# Side-chain substitutions in a nanobody against a TNase-like protein

Target, a TNase-like domain-containing protein from Abyssogena phaseoliformis symbiont OG214: MQMRIAGIDTPEIRQKCSKTKFQVIDCGRLSKNYLKQTLQNLPGELLIEPIGIDHYNRVLVRVYKGGVNIGKLMVEVGMAFSYKDTYRKEEELAKEDKSGFWDFYTPPIEPYKWRKKYK

Starting nanobody: QVQLVESGGGLVQAGGSLRLSCAASGSISKINLMGWYRQAPGKERELVAAILRTGSTNYADSVKGRFTISRDNAKNTVYLQMNSLKPEDTAVYYCNFLNSNLSGGDFTQLSYWGKGTPVTVSS

The site centred on the target's helical stretches around Leu30 to Asn41 and Leu73 to Glu76. The nanobody's CDR3 lay against the first, its CDR2 met the second and reached Asp97, and its framework touched target Pro43. Numbering is sequential along each chain, with no antibody scheme applied.

All structures and outcomes here were model predictions, untested by experiment. Each mutant was made from the parent sequence, meaning the best design up to that point.

## p.Thr54Gln

Binder Thr54, in CDR2, rested against target Leu93. According to the prediction, the p.Thr54Gln mutant bound about as well as the parent sequence, so it was not kept. Glutamine retained that contact, leaned on target Glu76 and hydrogen-bonded to its backbone, but the extra reach brought no evident benefit.

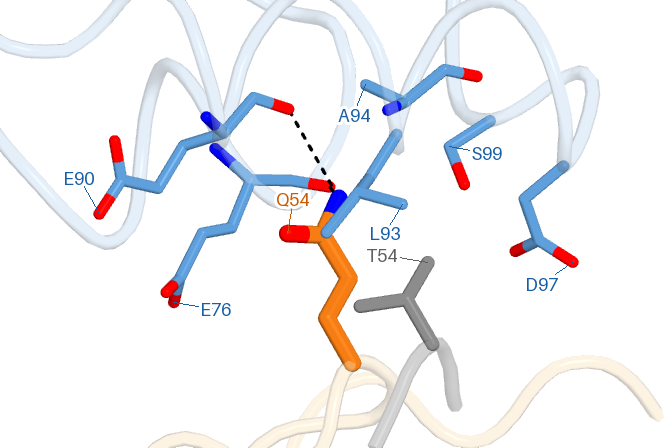
The p.Thr54Gln substitution near target Glu76 and Leu93, with the old side chain gray, the new one orange and target residues blue. In every panel, a dashed line is a polar contact in that particular model; the text follows the consensus of the predictions, so the two can differ.

## p.Leu102Ile

Binder Leu102, in CDR3, touched target Lys19 and Phe104, with a backbone hydrogen bond to Lys19. Predicted binding stayed about level with p.Leu102Ile, and leucine remained. Isoleucine lost the hydrogen bond while adding contacts with target Leu30, Met79 and Gly100, possibly an even trade.

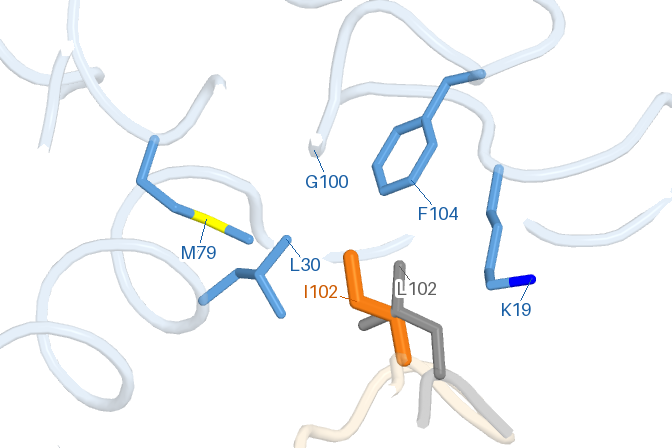
The p.Leu102Ile substitution with target Lys19, Leu30, Met79 and Phe104.

## p.Ser111Asp

Binder Ser111, in CDR3, only grazed target Asn41. Judged against the parent sequence, p.Ser111Asp conferred greatly diminished predicted binding and was dropped. The mutant had no reliable modelled pose. A charge may have been unwelcome here, though serine's faint contact did not explain so large a loss.

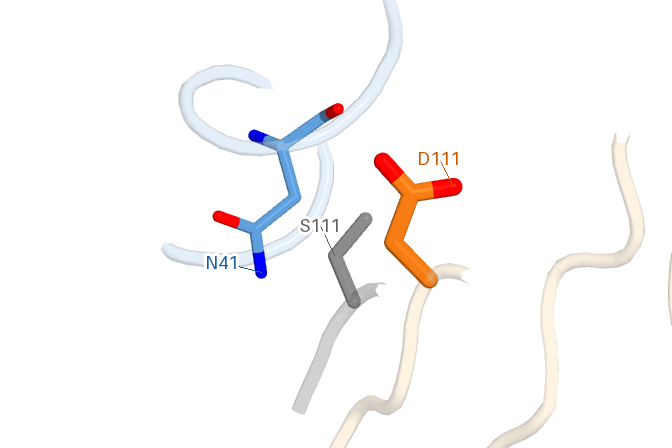
The p.Ser111Asp substitution beside target Asn41.

## p.Leu102Ser

This substitution put a small polar residue where binder Leu102 met target Lys19 and Phe104. The model had the p.Leu102Ser mutant binding much like the parent sequence, which stayed in place. Serine hardly reached either residue. With leucine, isoleucine and serine all comparable, this position probably contributed little.

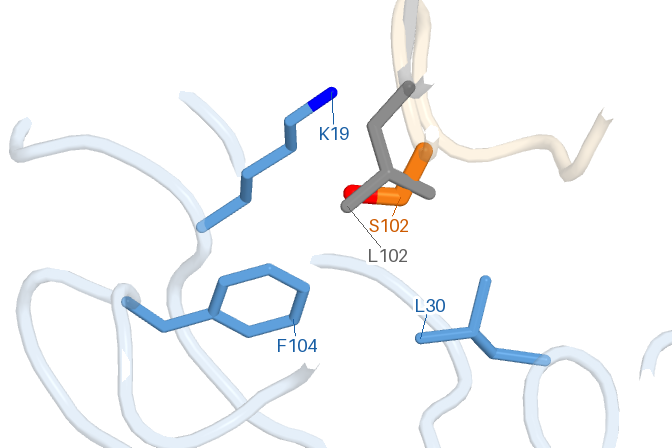
The p.Leu102Ser substitution with target Lys19, Leu30 and Phe104.

## p.Asn58Tyr

Binder Asn58, in CDR2, had no consistent contact with the target. With p.Asn58Tyr, predicted binding went up, and this mutant became the parent sequence. Tyrosine lay against target Val68 and hydrogen-bonded to Glu76. It probably bridged a gap that asparagine could not, offering a ring to the nonpolar side chain and a hydroxyl to the carboxylate.

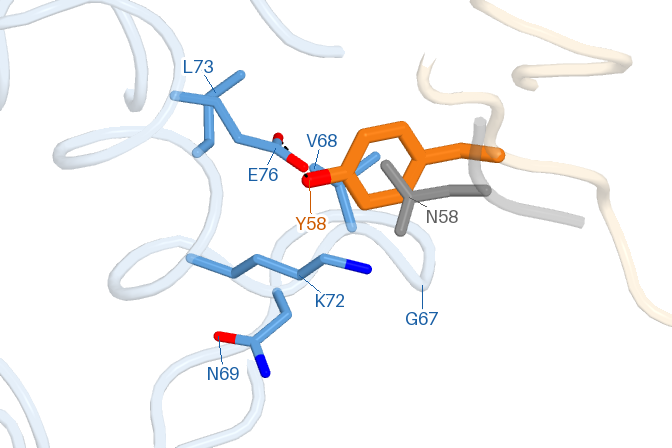
The p.Asn58Tyr substitution with target Val68, Lys72, Leu73 and Glu76.

## p.Arg53Tyr

Binder Arg53, in CDR2, formed a salt bridge with target Asp97. Relative to the parent sequence, p.Arg53Tyr conferred improved predicted binding and was carried forward.

Tyrosine gave up the salt bridge and hydrogen-bonded to target Ser99. In CDR1, binder Lys30 gained a hydrogen bond to the backbone of target Asp97, and binder Ile31 settled against target Tyr34 and Val77. Exposed salt bridges are often worth little, and better seating of CDR1 may have outweighed this one.

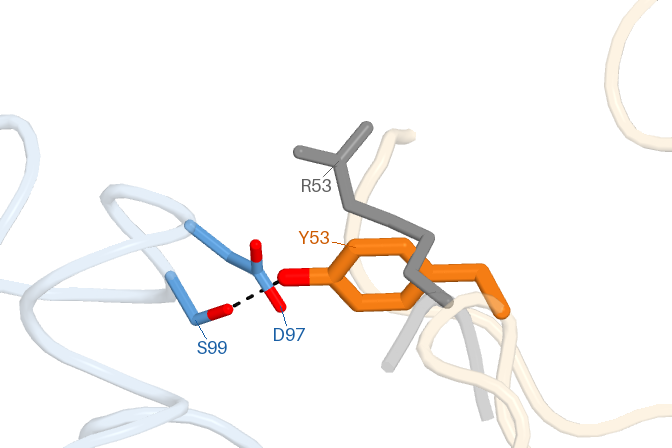
The p.Arg53Tyr substitution near target Asp97 and Ser99.

## p.Tyr53Lys

Binder Tyr53, with its hydrogen bond to target Ser99, was next replaced by a flexible cation. The p.Tyr53Lys mutant was predicted to bind far more weakly than the parent sequence, so tyrosine stayed. No dependable pose emerged. Since tyrosine had also outperformed arginine, its rigid, neutral ring seemed to suit this spot better than a positive charge, despite nearby target Asp97.

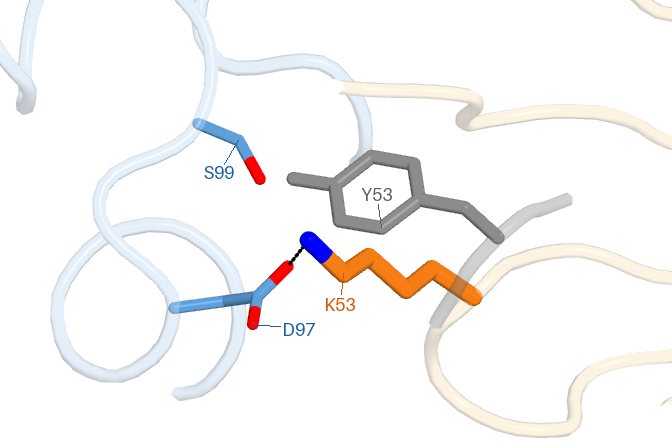
The p.Tyr53Lys substitution near target Asp97 and Ser99.

## p.Gln109Leu

Binder Gln109, in CDR3, lay against target Gln37 and Thr38. It hydrogen-bonded to Thr38 and Asn41, and through its own backbone to Gln37 and Asn41. Predicted binding rose with p.Gln109Leu, which joined the parent sequence.

Leucine kept those backbone bonds and covered target Tyr34 as well as Gln37 and Thr38. Elsewhere, binder Ser100 gained a hydrogen bond to target Tyr34, and binder Asp106 a salt bridge with target Arg29. Burying this helix face apparently paid more than glutamine's side-chain hydrogen bonds, which had to compete with water.

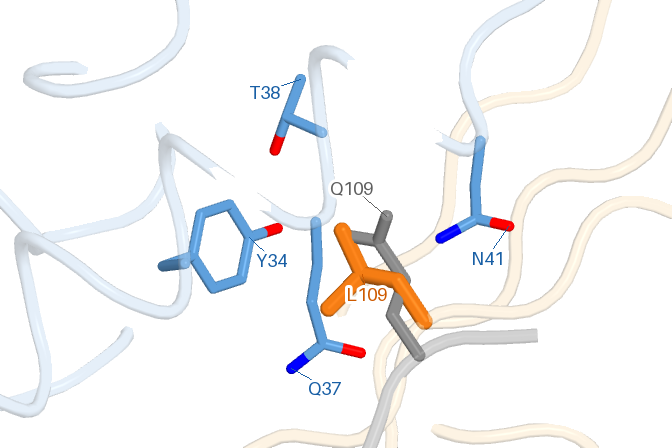
The p.Gln109Leu substitution with target Tyr34, Gln37, Thr38 and Asn41.

## p.Ser100Gly

Binder Ser100, in CDR3, sat against target Tyr34 and hydrogen-bonded to it. Compared with the parent sequence, p.Ser100Gly gave much poorer predicted binding and was discarded. Glycine made no lasting contact, and more distant interactions slipped too, including binder Asn96 with target Pro43. Losing the hydroxyl and loosening the loop could both have contributed.

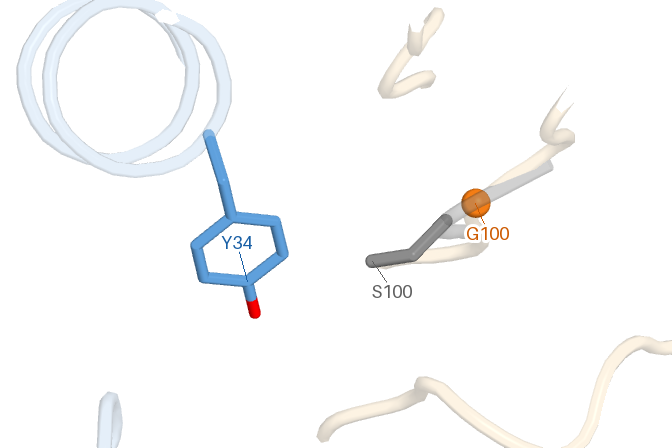
The p.Ser100Gly substitution beside target Tyr34.

## p.Thr54Leu

In this parent sequence, binder Thr54 only brushed target Asp97. According to the model, the p.Thr54Leu mutant bound far less well, and threonine was retained.

Leucine reached target Glu76, Leu93 and Asp97, but binder Lys30 lost its hydrogen bonds to the target backbone, and binder Ile31 left target Val77. Nonpolar bulk between two acidic residues may have shifted the loops. Size alone was a doubtful explanation, since glutamine had been tolerated, albeit in an earlier parent.

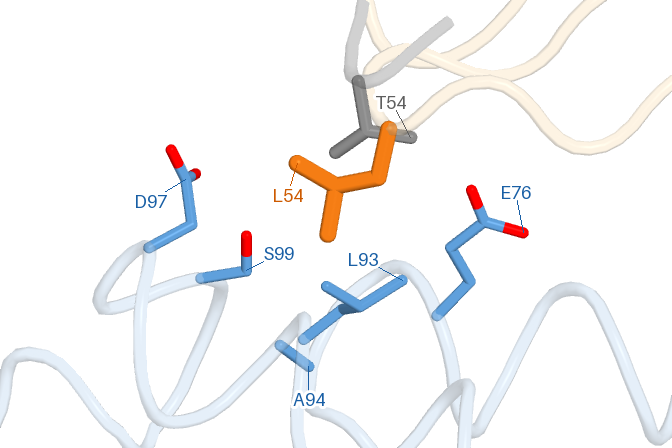
The p.Thr54Leu substitution with target Glu76, Leu93 and Asp97.

## p.Asn32Ile

Binder Asn32, in CDR1, had no persistent target contact. Predicted binding fell sharply with p.Asn32Ile, so the parent sequence stood. Isoleucine scarcely met target Tyr34 and Val77, while the neighbouring binder residues Lys30 and Ile31 lost their hold on the target. Asparagine may have supported a loop shape that a β-branched residue could not.

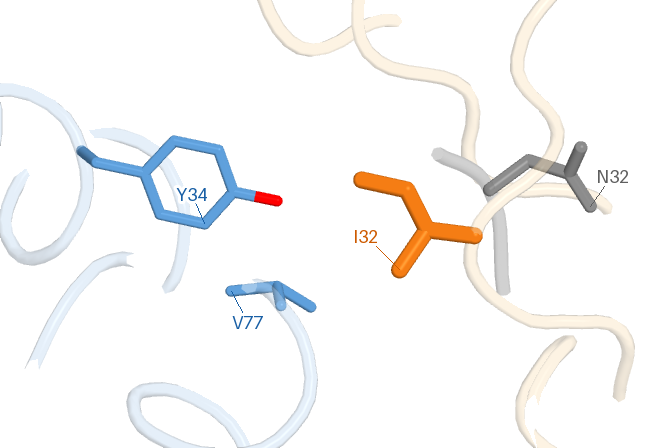
The p.Asn32Ile substitution near target Tyr34 and Val77.

## p.Tyr58Trp

Binder Tyr58 rested on target Val68 and hydrogen-bonded to Glu76. Measured against the parent sequence in the model, p.Tyr58Trp greatly reduced binding and was set aside. The mutant could not be placed with confidence, so any reason was tentative. Tryptophan is wider and lacks tyrosine's hydroxyl, and aromatic character alone seemed insufficient.

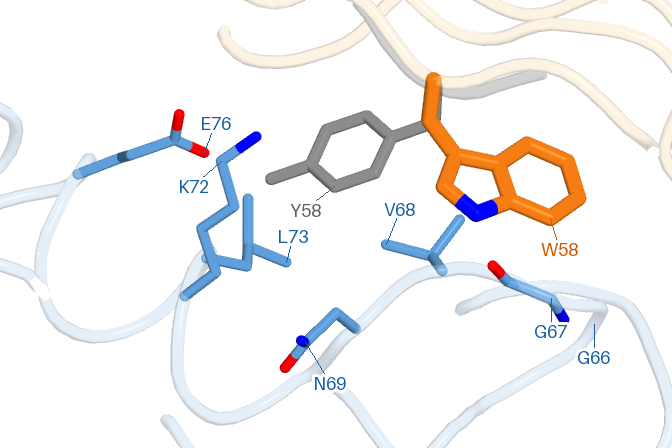
The p.Tyr58Trp mutant laid onto the parent's pose, with target Val68, Lys72, Leu73 and Glu76.

## p.Leu109Val

Binder Leu109 covered target Tyr34, Gln37 and Thr38. The prediction had the p.Leu109Val mutant binding much more weakly than the parent sequence, and leucine stayed. Valine preserved the backbone hydrogen bonds but no longer reached Thr38, and binder Ile31 and Leu52 both came off target Val77. The position appeared to need leucine's length as well as its hydrophobicity.

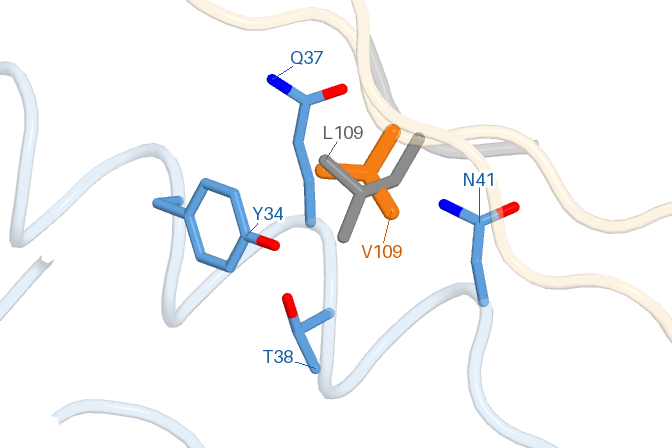
The p.Leu109Val substitution with target Tyr34, Gln37, Thr38 and Asn41.

## p.Tyr58Glu

Here an acidic residue replaced binder Tyr58, the partner of target Val68 and Glu76. Predicted binding dropped steeply with p.Tyr58Glu, which was not adopted. Glutamate formed a salt bridge with target Lys72 but lost both of tyrosine's contacts, and binder Tyr53 parted from target Ser99. The ion pair apparently could not replace the ring and hydroxyl, and target Glu76 may have repelled the new charge.

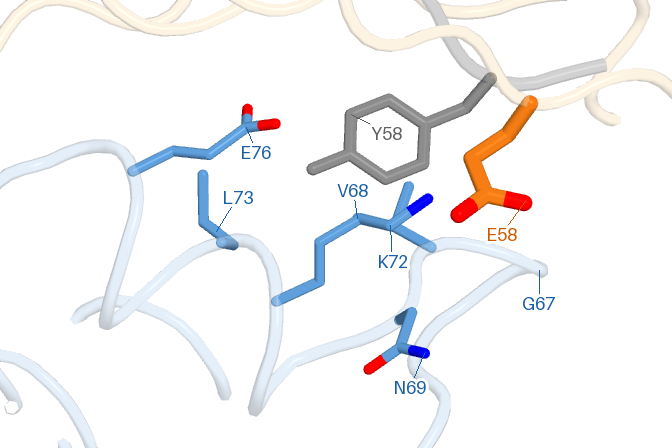
The p.Tyr58Glu substitution with target Val68, Lys72 and Glu76.

## p.Tyr58Arg

This substitution exchanged binder Tyr58, still against target Val68 and Glu76, for a basic residue. Judged against the parent sequence, p.Tyr58Arg conferred far weaker predicted binding and was left out. No trustworthy pose was found. Arginine could in principle have paired with Glu76, but target Lys72 was also close. The results at this position suggested that tyrosine's shape and hydroxyl mattered more than either charge.

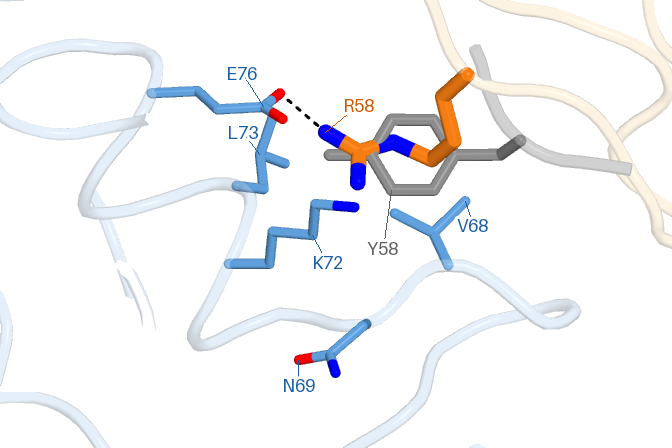
The p.Tyr58Arg substitution with target Val68, Lys72 and Glu76.

## What this target wanted from a binder

The best design combined p.Arg53Tyr, p.Asn58Tyr and p.Gln109Leu. It had a confidently modelled interface and was predicted to bind far better than the starting nanobody.

Final nanobody: QVQLVESGGGLVQAGGSLRLSCAASGSISKINLMGWYRQAPGKERELVAAILYTGSTYYADSVKGRFTISRDNAKNTVYLQMNSLKPEDTAVYYCNFLNSNLSGGDFTLLSYWGKGTPVTVSS

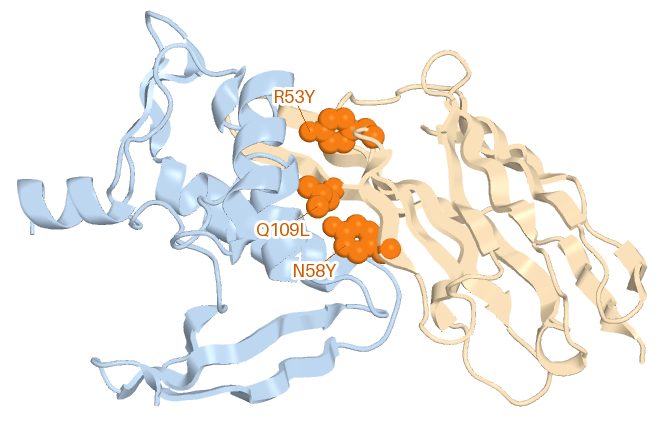
The whole final complex, with the target pale blue, the binder pale orange and the side chains that differ from the start as orange spheres.

In CDR2, the predictions favored two tyrosines: binder Tyr58 spanning target Val68 and Glu76, and binder Tyr53 hydrogen-bonding to target Ser99. In CDR3, they favored leucine at 109 across target Tyr34, Gln37 and Thr38, with serine at 100 bonding to target Tyr34. Binder Phe107 and the framework contacts with target Pro43 also lined the interface, but were never varied.

Binder position 102 tolerated both replacements tried. The predictions argued against charge at binder positions 53 and 58, aspartate at 111, tryptophan at 58, valine at 109, glycine at 100, leucine at 54 and isoleucine at 32. A new contact or salt bridge was not enough by itself, and several large predicted losses coincided with CDR1 losing its contacts with the target.